The target was bacterial dephospho-CoA kinase.

Target sequence: MLVIGLTGGIGTGKSEVARLLKAQGAALVGADELGHEAYKPQSKGWHQVVEAFGPEVLTSSGEVDRQTLGKIVFADRAKLEALNRIVHPLIGEAIRDRIGVLAQKGTAVVVVEAALLLEAGWDVHVDEIWVTVAAEDEAVARAVSRGRLTEEEARVRVRSQMAQEDRVERASVVIDNNGSLEELQGRIASLWRQRIDQKP

Starting minibinder sequence: MASLTIRVGDATYTLSFYRDDDGEPAVSLSGDRPISPRFQNAVVYHFERALPPLYPDPGDYEEAAKDSEQALRQYLEEER

The predicted pose of the binder on its target:
Amino acid sequence: MLVIGLTGGIGTGKSEVARLLKAQGAALVGADELGHEAYKPQSKGWHQVVEAFGPEVLTSSGEVDRQTLGKIVFADRAKLEALNRIVHPLIGEAIRDRIGVLAQKGTAVVVVEAALLLEAGWDVHVDEIWVTVAAEDEAVARAVSRGRLTEEEARVRVRSQMAQEDRVERASVVIDNNGSLEELQGRIASLWRQRIDQKP
Amino acid sequence: MASLTIRVGDATYTLSFYRDDDGEPAVSLSGDRPISPRFQNAVVYHFERALPPLYPDPGDYEEAAKDSEQALRQYLEEER
Repeated sequence: MLVIGLTGGIGTGKSEVARLLKAQGAALVGADELGHEAYKPQSKGWHQVVEAFGPEVLTSSGEVDRQTLGKIVFADRAKLEALNRIVHPLIGEAIRDRIGVLAQKGTAVVVVEAALLLEAGWDVHVDEIWVTVAAEDEAVARAVSRGRLTEEEARVRVRSQMAQEDRVERASVVIDNNGSLEELQGRIASLWRQRIDQKP
Repeated sequence: MASLTIRVGDATYTLSFYRDDDGEPAVSLSGDRPISPRFQNAVVYHFERALPPLYPDPGDYEEAAKDSEQALRQYLEEER
């Protein structure tokens, strides 16, 4: 089984590449969907949150009170960092568990799709790191063309993340997405043939 | 998408919570007055990082906006 960690900056087309890999036959694991379960009562995450933040962050029923914890972390960057130091490893464990289930089902290719793959250290669970890249101006143009952001807002978002050069340095495969969807689709199909279909 | 609009002094600011083109949690901050790029970047980055551990679904973003209001007001007041 090949496990691909797929990451990339805003506007580089990470989700489109994920969809194209799924169309080739990959199973997808989305990392952002895994964090909610980390806080269930009696879980490891619940105990770590209570130890770090105190029982004041619990509801009367013993569940983590999201409103209380949210107000704390929005107001205090150091406390948000403390929460993420608890949550990121628990998401990593969930990723590993999902990969294990897919392996037992005889899955050939798994794609772990995660914007924070490298920042959170989840790359330890994958065999290869695939990075989507685009020129900053192209990534910004895509964000602006969707009508939600101004050019200035889009640049703030693009620049607030890990630098694209740092992601590329750690990549096994770099997927350039400065062209058309048809060009991207052809590149993904070619990569699939070269790295996956041509294995004995 | 959820948004929070507040007034600080004579200025009006809007903070928006949404999913971007890749389905990732995202935050934007705008106002009727210039916002320094350094301040905007710091607030946006901080608030975006709070969404995954606490507000994993877009249906949670109205609550995130409500829960962030006091912090946003304090950050904007300190910028002055």

Nothing was measured in the lab: every structure and every outcome here was a computed prediction.

The first candidate changed binder Phe47 to Met, Glu48 to Asn and Ala71 to Pro. Phe47 had rested against the target's Phe74, Glu48 had formed a salt bridge with its Arg157, and Ala71 had touched its Phe74 and Ala75. The swaps were predicted to reduce affinity sharply. No reliable binding pose emerged. Proline probably disrupted the binder's second helix, though the loss of an aromatic ring and a charge could also have mattered.

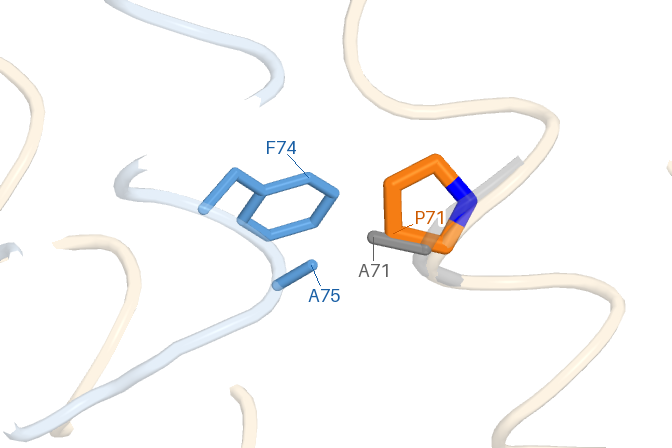
Ala71 to Pro beside target Phe74 and Ala75, with the old side chain gray, the new one orange and target residues blue. Only one of the repeated predictions is pictured each time, with dashes for its possible hydrogen bonds; some don't hold up in repeat predictions, and the text doesn't count them.

Again from the starting design, Pro56 went to Glu and Ala71 to Phe. The proline, in a loop, had touched target His36, and the alanine had sat against target Phe74 and Ala75. In this variant, the modelled interaction was greatly weakened. The binder could not be placed with confidence, perhaps because a phenyl ring would not fit where a methyl group had.

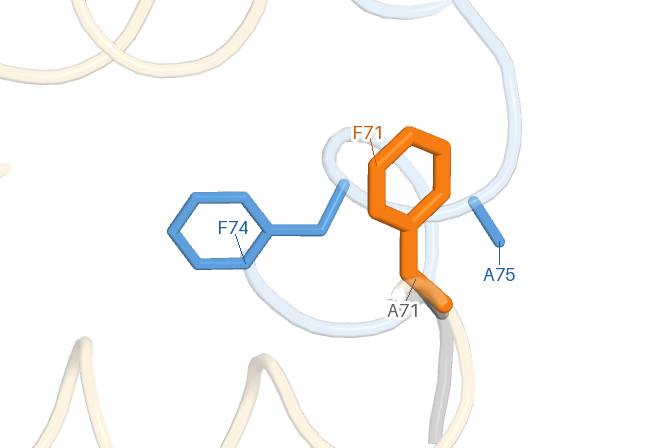
Ala71 to Phe near target Phe74 and Ala75, laid onto the earlier pose.

Next came Asn41 to Arg, His46 to Leu and Tyr55 to Trp. On the target, Asn41 had touched Val156, Tyr55 had lain against Arg66 and Phe74, and His46 had hydrogen-bonded to the Val73 backbone amid Phe74, Arg77 and Leu80. This variant was expected to bind far worse. Its pose was uncertain. Leucine cannot make the histidine's hydrogen bond and tryptophan needs more room than tyrosine, so either might have been responsible.

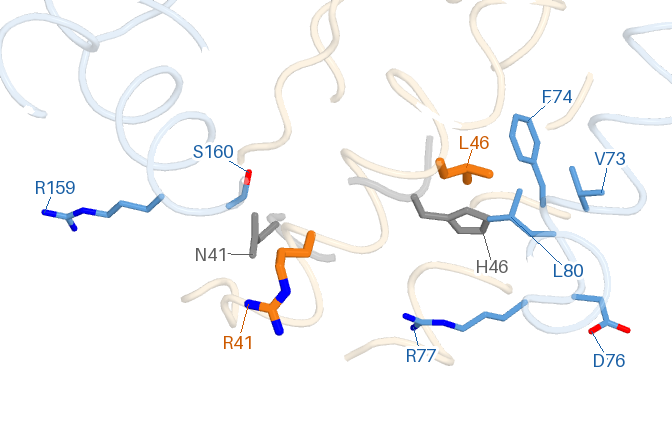
His46 to Leu and Asn41 to Arg, with target Val73, Phe74, Arg77, Leu80, Arg159 and Ser160.

Asn41 to Arg was then combined with Ala42 to Ser and Ala50 to Val, all in the binder's first helix. Asn41 had touched target Val156, Ala42 had no steady partner, and Ala50 had met target Phe74 and Leu80. These swaps enhanced predicted affinity, and all three were carried forward. Arg41 reached target Val156, Arg159 and Ser160, Ser42 hydrogen-bonded to target Arg77, and Val50 added target Val73 to its neighbours. Elsewhere, binder Phe17 met target Phe74, while binder Arg19 lost its salt bridge to target Asp32. Fuller hydrophobic packing and the new hydrogen bonding plausibly helped, but no single swap could be credited.

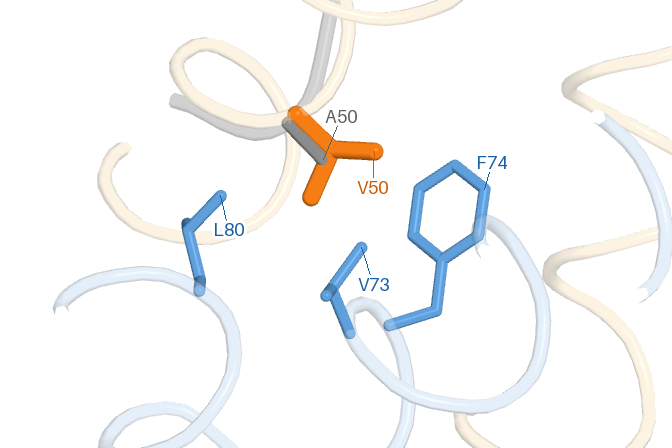
Ala50 to Val among target Val73, Phe74 and Leu80.

On that background, Arg19 went to Gln, Asp22 to Asn and Asp57 to Tyr. Arg19 now had no stable contact, Asp22 hydrogen-bonded to target Ser15, and Asp57 grazed target His36. In this variant, the predicted interaction was preserved at about the same strength, and the swaps were not kept. Asn22 held Ser15 and added the backbone of target Lys14, and Tyr57 hydrogen-bonded to His36. Losses elsewhere, including binder Phe17 against target Phe74, may have cancelled those gains.

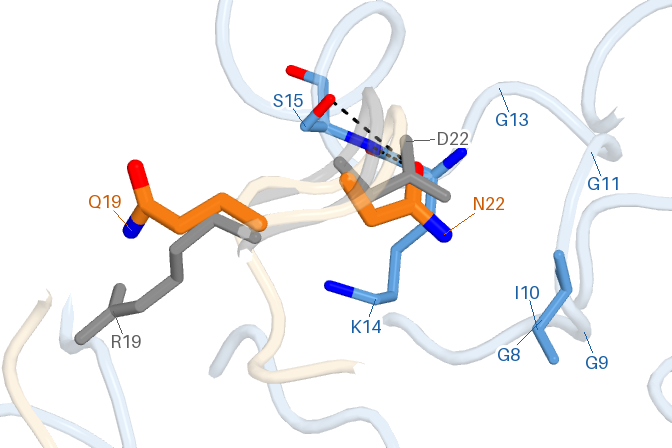
Asp22 to Asn and Arg19 to Gln, with target Gly11, Gly13, Lys14 and Ser15.

Another candidate changed Arg41 to Ala and Tyr75 to Arg. Arg41 had lain along target Val156, Arg159 and Ser160, while Tyr75, in the second helix, had touched target Ala75 and hydrogen-bonded to the backbone there and at Phe74. The variant was predicted to bind much worse than the best design so far. The binder shifted, Ala41 only brushed Ser160, and Arg75 kept just the bond to Phe74. Losing the tyrosine's hold on Ala75 may have loosened the fit, though the shorter residue 41 could have contributed.

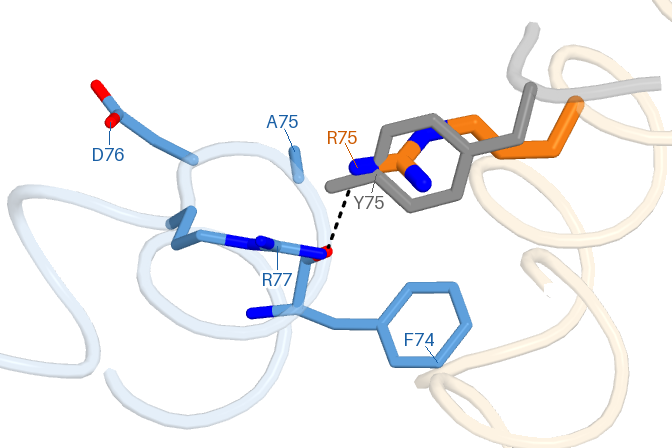
Tyr75 to Arg beside target Phe74, Ala75, Asp76 and Arg77.

Pro25 to Leu and Ala26 to Gly, in the third strand, came with Asp57 to Ala. The Pro25 backbone had hydrogen-bonded to target Arg157, Ala26 had leaned on that arginine, and Asp57 had skimmed target His36. The swaps greatly reduced computed affinity. Leu25 kept the backbone bond, but Gly26 scarcely reached Arg157, and binder Asp22 lost a hydrogen bond to target Ser15. These modest changes hardly explained the drop, although removing proline and adding glycine might have made the strand too flexible.

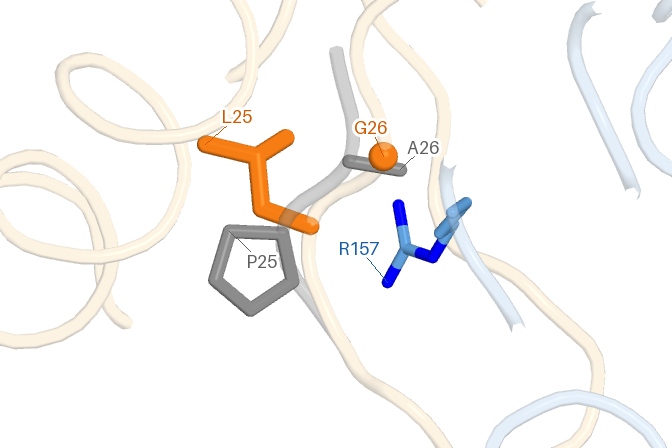
Pro25 to Leu and Ala26 to Gly next to target Arg157.

Ala26 to Gly was also paired with Asp21 to Glu. Ala26 had contacted target Arg157, and Asp21, in a loop, had formed a salt bridge with target Arg146. Here the predicted interaction was much weakened. Glu21 still touched Arg146 but lost the salt bridge, suggesting that length mattered as well as charge, and Gly26 again made little contact. Its presence in both candidates made the glycine a suspect, without isolating it.

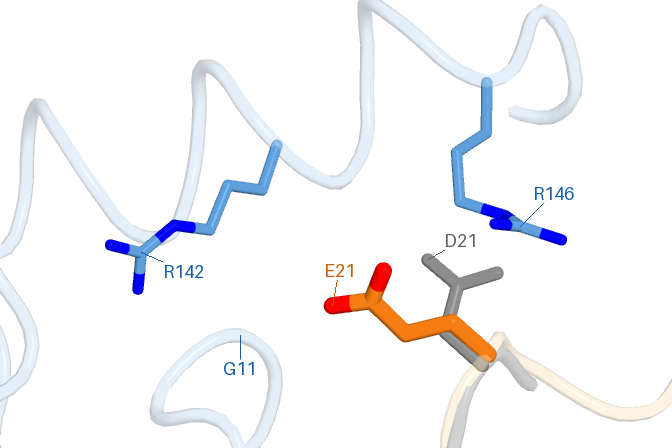
Asp21 to Glu with target Gly11, Arg142 and Arg146.

The following candidate changed Asp20 to Glu, Asp22 to Tyr and Tyr55 to Phe. On the target, Asp20 had paired with Arg157, Asp22 had hydrogen-bonded to Ser15, and Tyr55 had covered Arg66, Gly70 and Phe74. This variant was expected to bind far more weakly. With no dependable pose, the cause was open, but a bulky ring replacing the small, polar Asp22 seemed the most disruptive change.

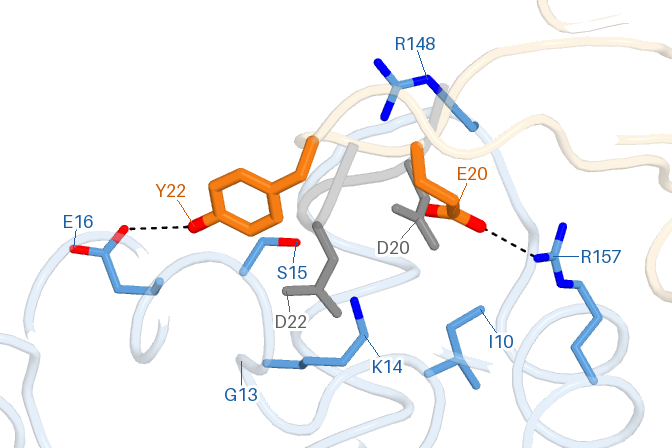
Asp22 to Tyr and Asp20 to Glu, with target Lys14, Ser15, Arg148 and Arg157.

Val27 to Leu, Phe47 to Tyr and Leu54 to Met were tried together. Val27 had grazed target Arg157, Phe47 had met target Phe74, and Leu54 had nestled among target Tyr39, Arg66, Leu69 and Leu83. The swaps cut predicted affinity severely. No convincing complex formed. Each change was conservative but lengthened a side chain, which closely fitted surfaces may not have tolerated.

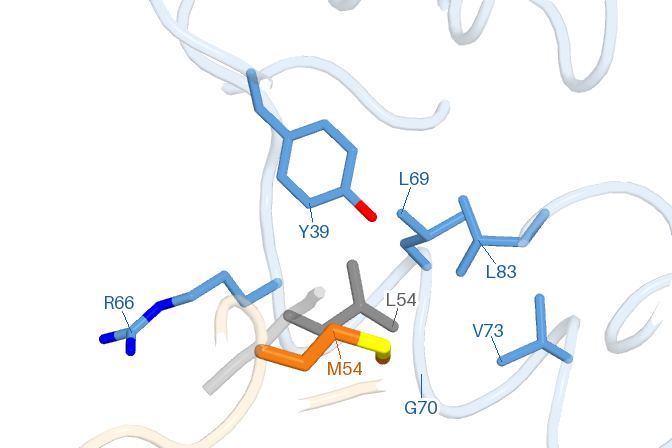
Leu54 to Met among target Tyr39, Arg66, Leu69 and Leu83.

Then Glu24 went to Ile, Leu54 to Asn and Asp67 to Ser. Glu24 had formed a salt bridge with target Lys14, although close to the like charge of target Asp32. Leu54 had occupied the site by target Tyr39 and Leu69, and Asp67 had touched target Gln67, Lys71 and Phe74. The modelled interaction was far weaker in this variant. Its placement was unresolved, but removing a charge pair and putting an amide in a greasy site were both plausible costs.

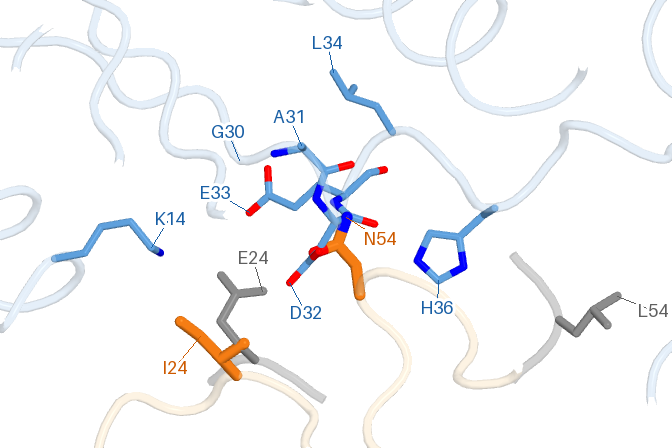
Leu54 to Asn and Glu24 to Ile, laid onto the earlier pose, with target Lys14, Asp32 and His36.

The next candidate changed Ala26 to Leu and Ala64 to Gly. Ala26 had sat against target Arg157, and Ala64, in the second helix, had lightly touched target Phe74. The variant was predicted to bind much worse. It had no trustworthy pose. Leucine may have crowded the arginine, and glycine may have destabilized the helix.

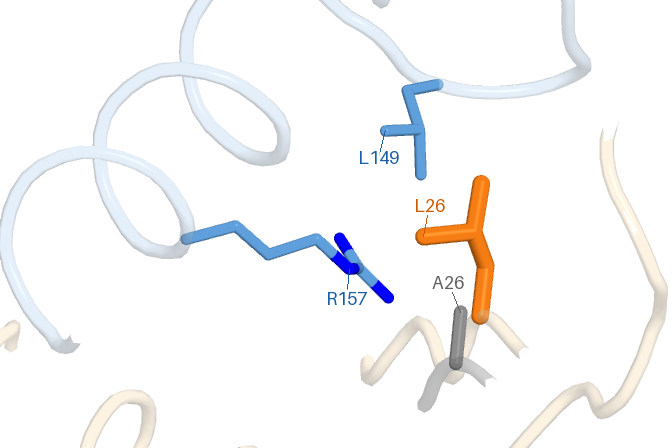
Ala26 to Leu near target Leu149 and Arg157.

Arg41 to Lys and Pro53 to Val both fell in the first helix. Arg41 had contacted target Val156, Arg159 and Ser160, while Pro53 had touched target Leu83 and Val87 and made a backbone hydrogen bond to target Tyr39. The swaps enhanced predicted affinity, and this became the best design so far. Lys41 only grazed Val156 and Ser160, and Val53 kept Tyr39 and Val87. Binder Pro37 and Pro56 gained contacts with target Glu152 and Gly35, respectively, while binder Leu54 lost its touch on Leu83 and its backbone bond to target Arg66. The contacts gave no clear explanation. Replacing proline might have relaxed the helix, but neither swap was tested alone.

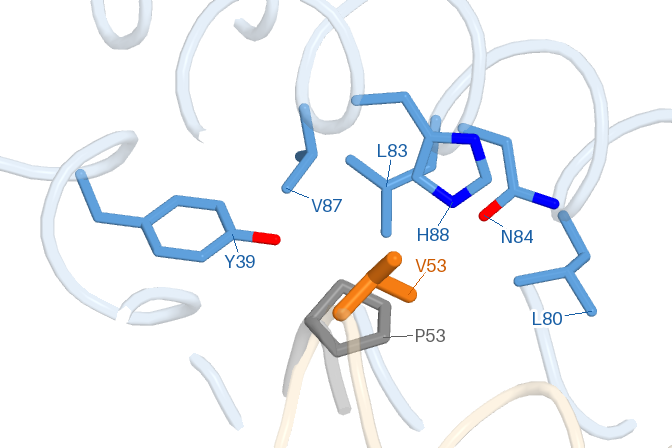
Pro53 to Val with target Tyr39, Leu83 and Val87.

With Lys41 and Val53 in place, Leu29 went to Lys and Glu48 to Ile. Leu29 had just reached target Glu153, and Glu48 had lain against target Arg157 in a salt bridge. In this variant, the computed interaction was greatly weakened. No pose was well defined. Isoleucine could not pair with the arginine, a likely cost, and lysine might also have disturbed the binder's third strand.

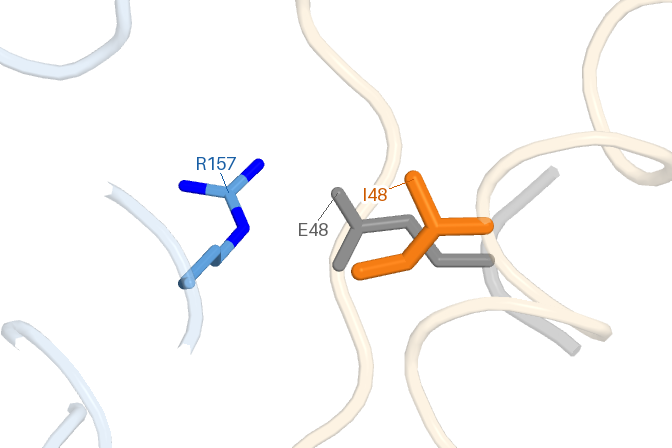
Glu48 to Ile beside target Arg157, laid onto the earlier pose.

Another candidate combined Tyr55 to Leu, Pro56 to Asp and Ala64 to Pro. On the target, Tyr55 had rested on Arg66 and Phe74, Pro56 on Gly35 and His36, and Ala64 marginally on Phe74. This variant was expected to bind far worse. The binder moved, with the Leu55 backbone bonding to His36, Asp56 pairing with Arg66 and Pro64 meeting Phe74. Binder Asp20 and Asp21 lost their salt bridges to target Arg157 and Arg146, so the new charge pair apparently could not repay the wider rearrangement.

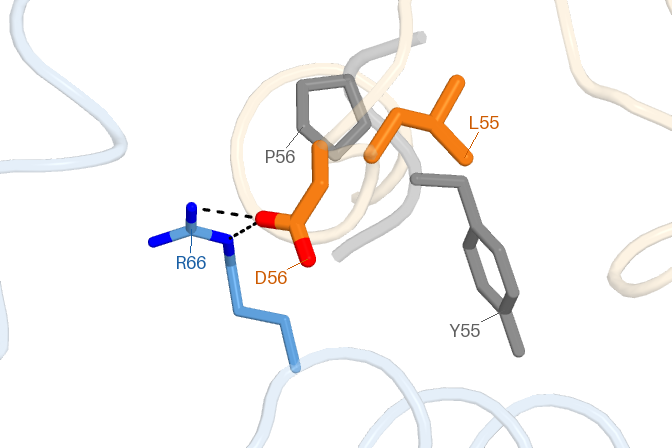
Pro56 to Asp and Tyr55 to Leu near target Arg66, with the old binder laid onto the new pose.

Val53 to Ala, Leu54 to Ala and Ala64 to Asp followed. Val53 had touched target Val87, Leu54 had met target Tyr39, Arg66 and Leu69, and Ala64 had brushed target Phe74. The swaps lowered predicted affinity steeply. The binding geometry was uncertain. Trimming two neighbouring side chains probably removed useful hydrophobic surface, and a carboxylate would have been a poor neighbour for Phe74.

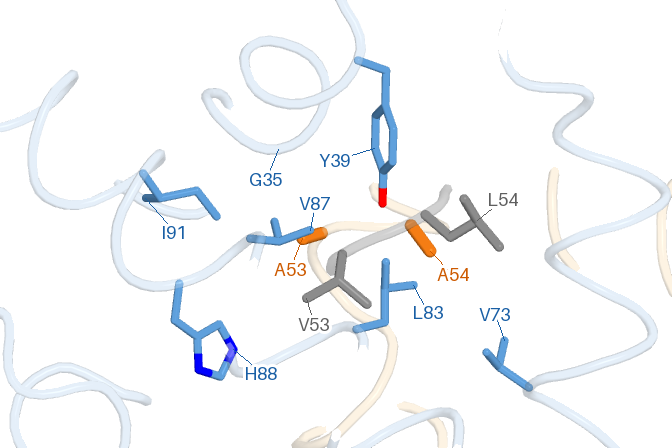
Val53 to Ala and Leu54 to Ala, laid onto the earlier pose, with target Tyr39, Leu83 and Val87.

Next, Gln40 went to Glu, Val50 to Asp and Glu63 to Lys. Gln40 had touched target Val156, Val50 had sat among target Val73, Phe74 and Leu80, and Glu63 had paired with target Arg66. The predicted interaction was severely weakened in this variant. No credible pose remained. Burying a charge in a hydrophobic patch and facing an arginine with a lysine were both likely penalties.

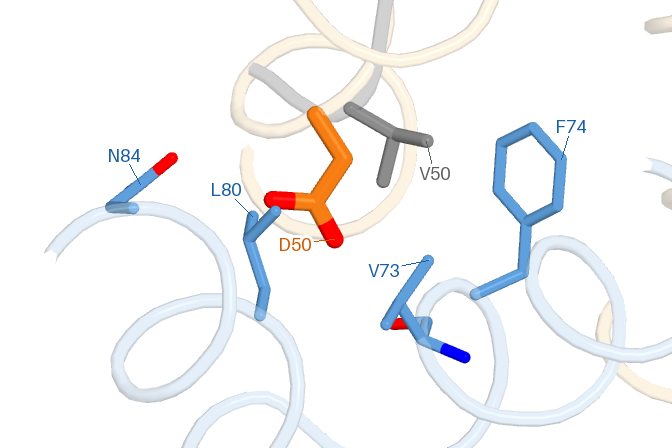
Val50 to Asp among target Val73, Phe74, Leu80 and Asn84, laid onto the earlier pose.

Met1 to Phe was paired with His46 to Tyr. Met1 had grazed target Arg148, while His46 had hydrogen-bonded to the target backbone at Val73 and Phe74 and touched Phe74, Arg77 and Leu80. The variant was predicted to bind much worse. Yet Phe1 settled against Arg148, and Tyr46 kept the histidine's contacts while adding bonds to the target backbone at Asp76 and Arg77. Binder Pro25, Pro37 and Gln40, however, lost contacts with target Arg157, Glu152 and Val156. Accommodating larger rings may have compromised the fit elsewhere.

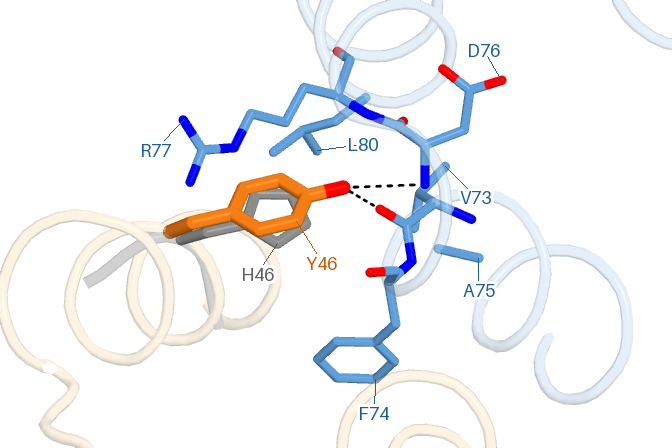
His46 to Tyr with target Val73, Phe74, Asp76, Arg77 and Leu80.

The best design overall carried Asn41 to Lys, Ala42 to Ser, Ala50 to Val and Pro53 to Val. It had a confidently modelled interface and was predicted to bind far better than the start.

Final sequence: MASLTIRVGDATYTLSFYRDDDGEPAVSLSGDRPISPRFQKSVVYHFERVLPVLYPDPGDYEEAAKDSEQALRQYLEEER

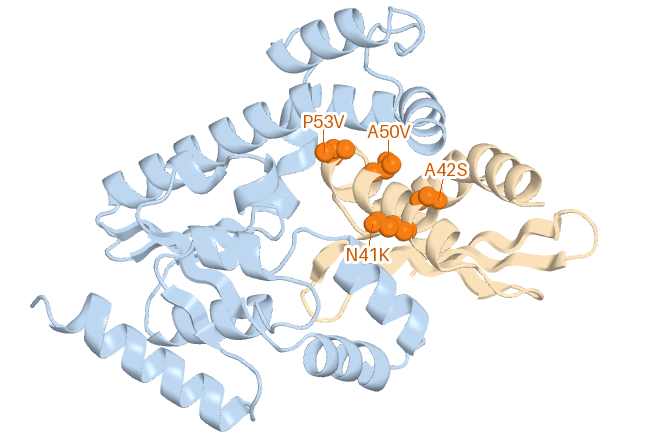
The final complex, with the target pale blue, the binder pale orange and side chains differing from the start as orange spheres.

The predictions favored a binder that surrounded target Phe74, using Phe17, His46, Phe47, Val50, Tyr55 and a small Ala71, with His46 and Tyr75 hydrogen-bonding to the nearby target backbone and Ser42 to target Arg77. They favored medium-sized aliphatic side chains at binder positions 50, 53 and 54, facing target Val73, Leu80, Val87 and Leu69. Around these, binder acids met target bases: Asp20 and Glu48 with Arg157, Asp21 with Arg146, Glu24 with Lys14, and Asp60 and Glu63 with Arg66.

Because the swaps always came in groups, what to avoid remained an inference. The predictions went against candidates that removed or reversed those charges, put polar residues at binder positions 50 or 54, resized Ala26, replaced His46 or Tyr55, or introduced proline or glycine into the second helix. Both predicted gains came from changes in the first helix that left the aromatic residues and the acids in place.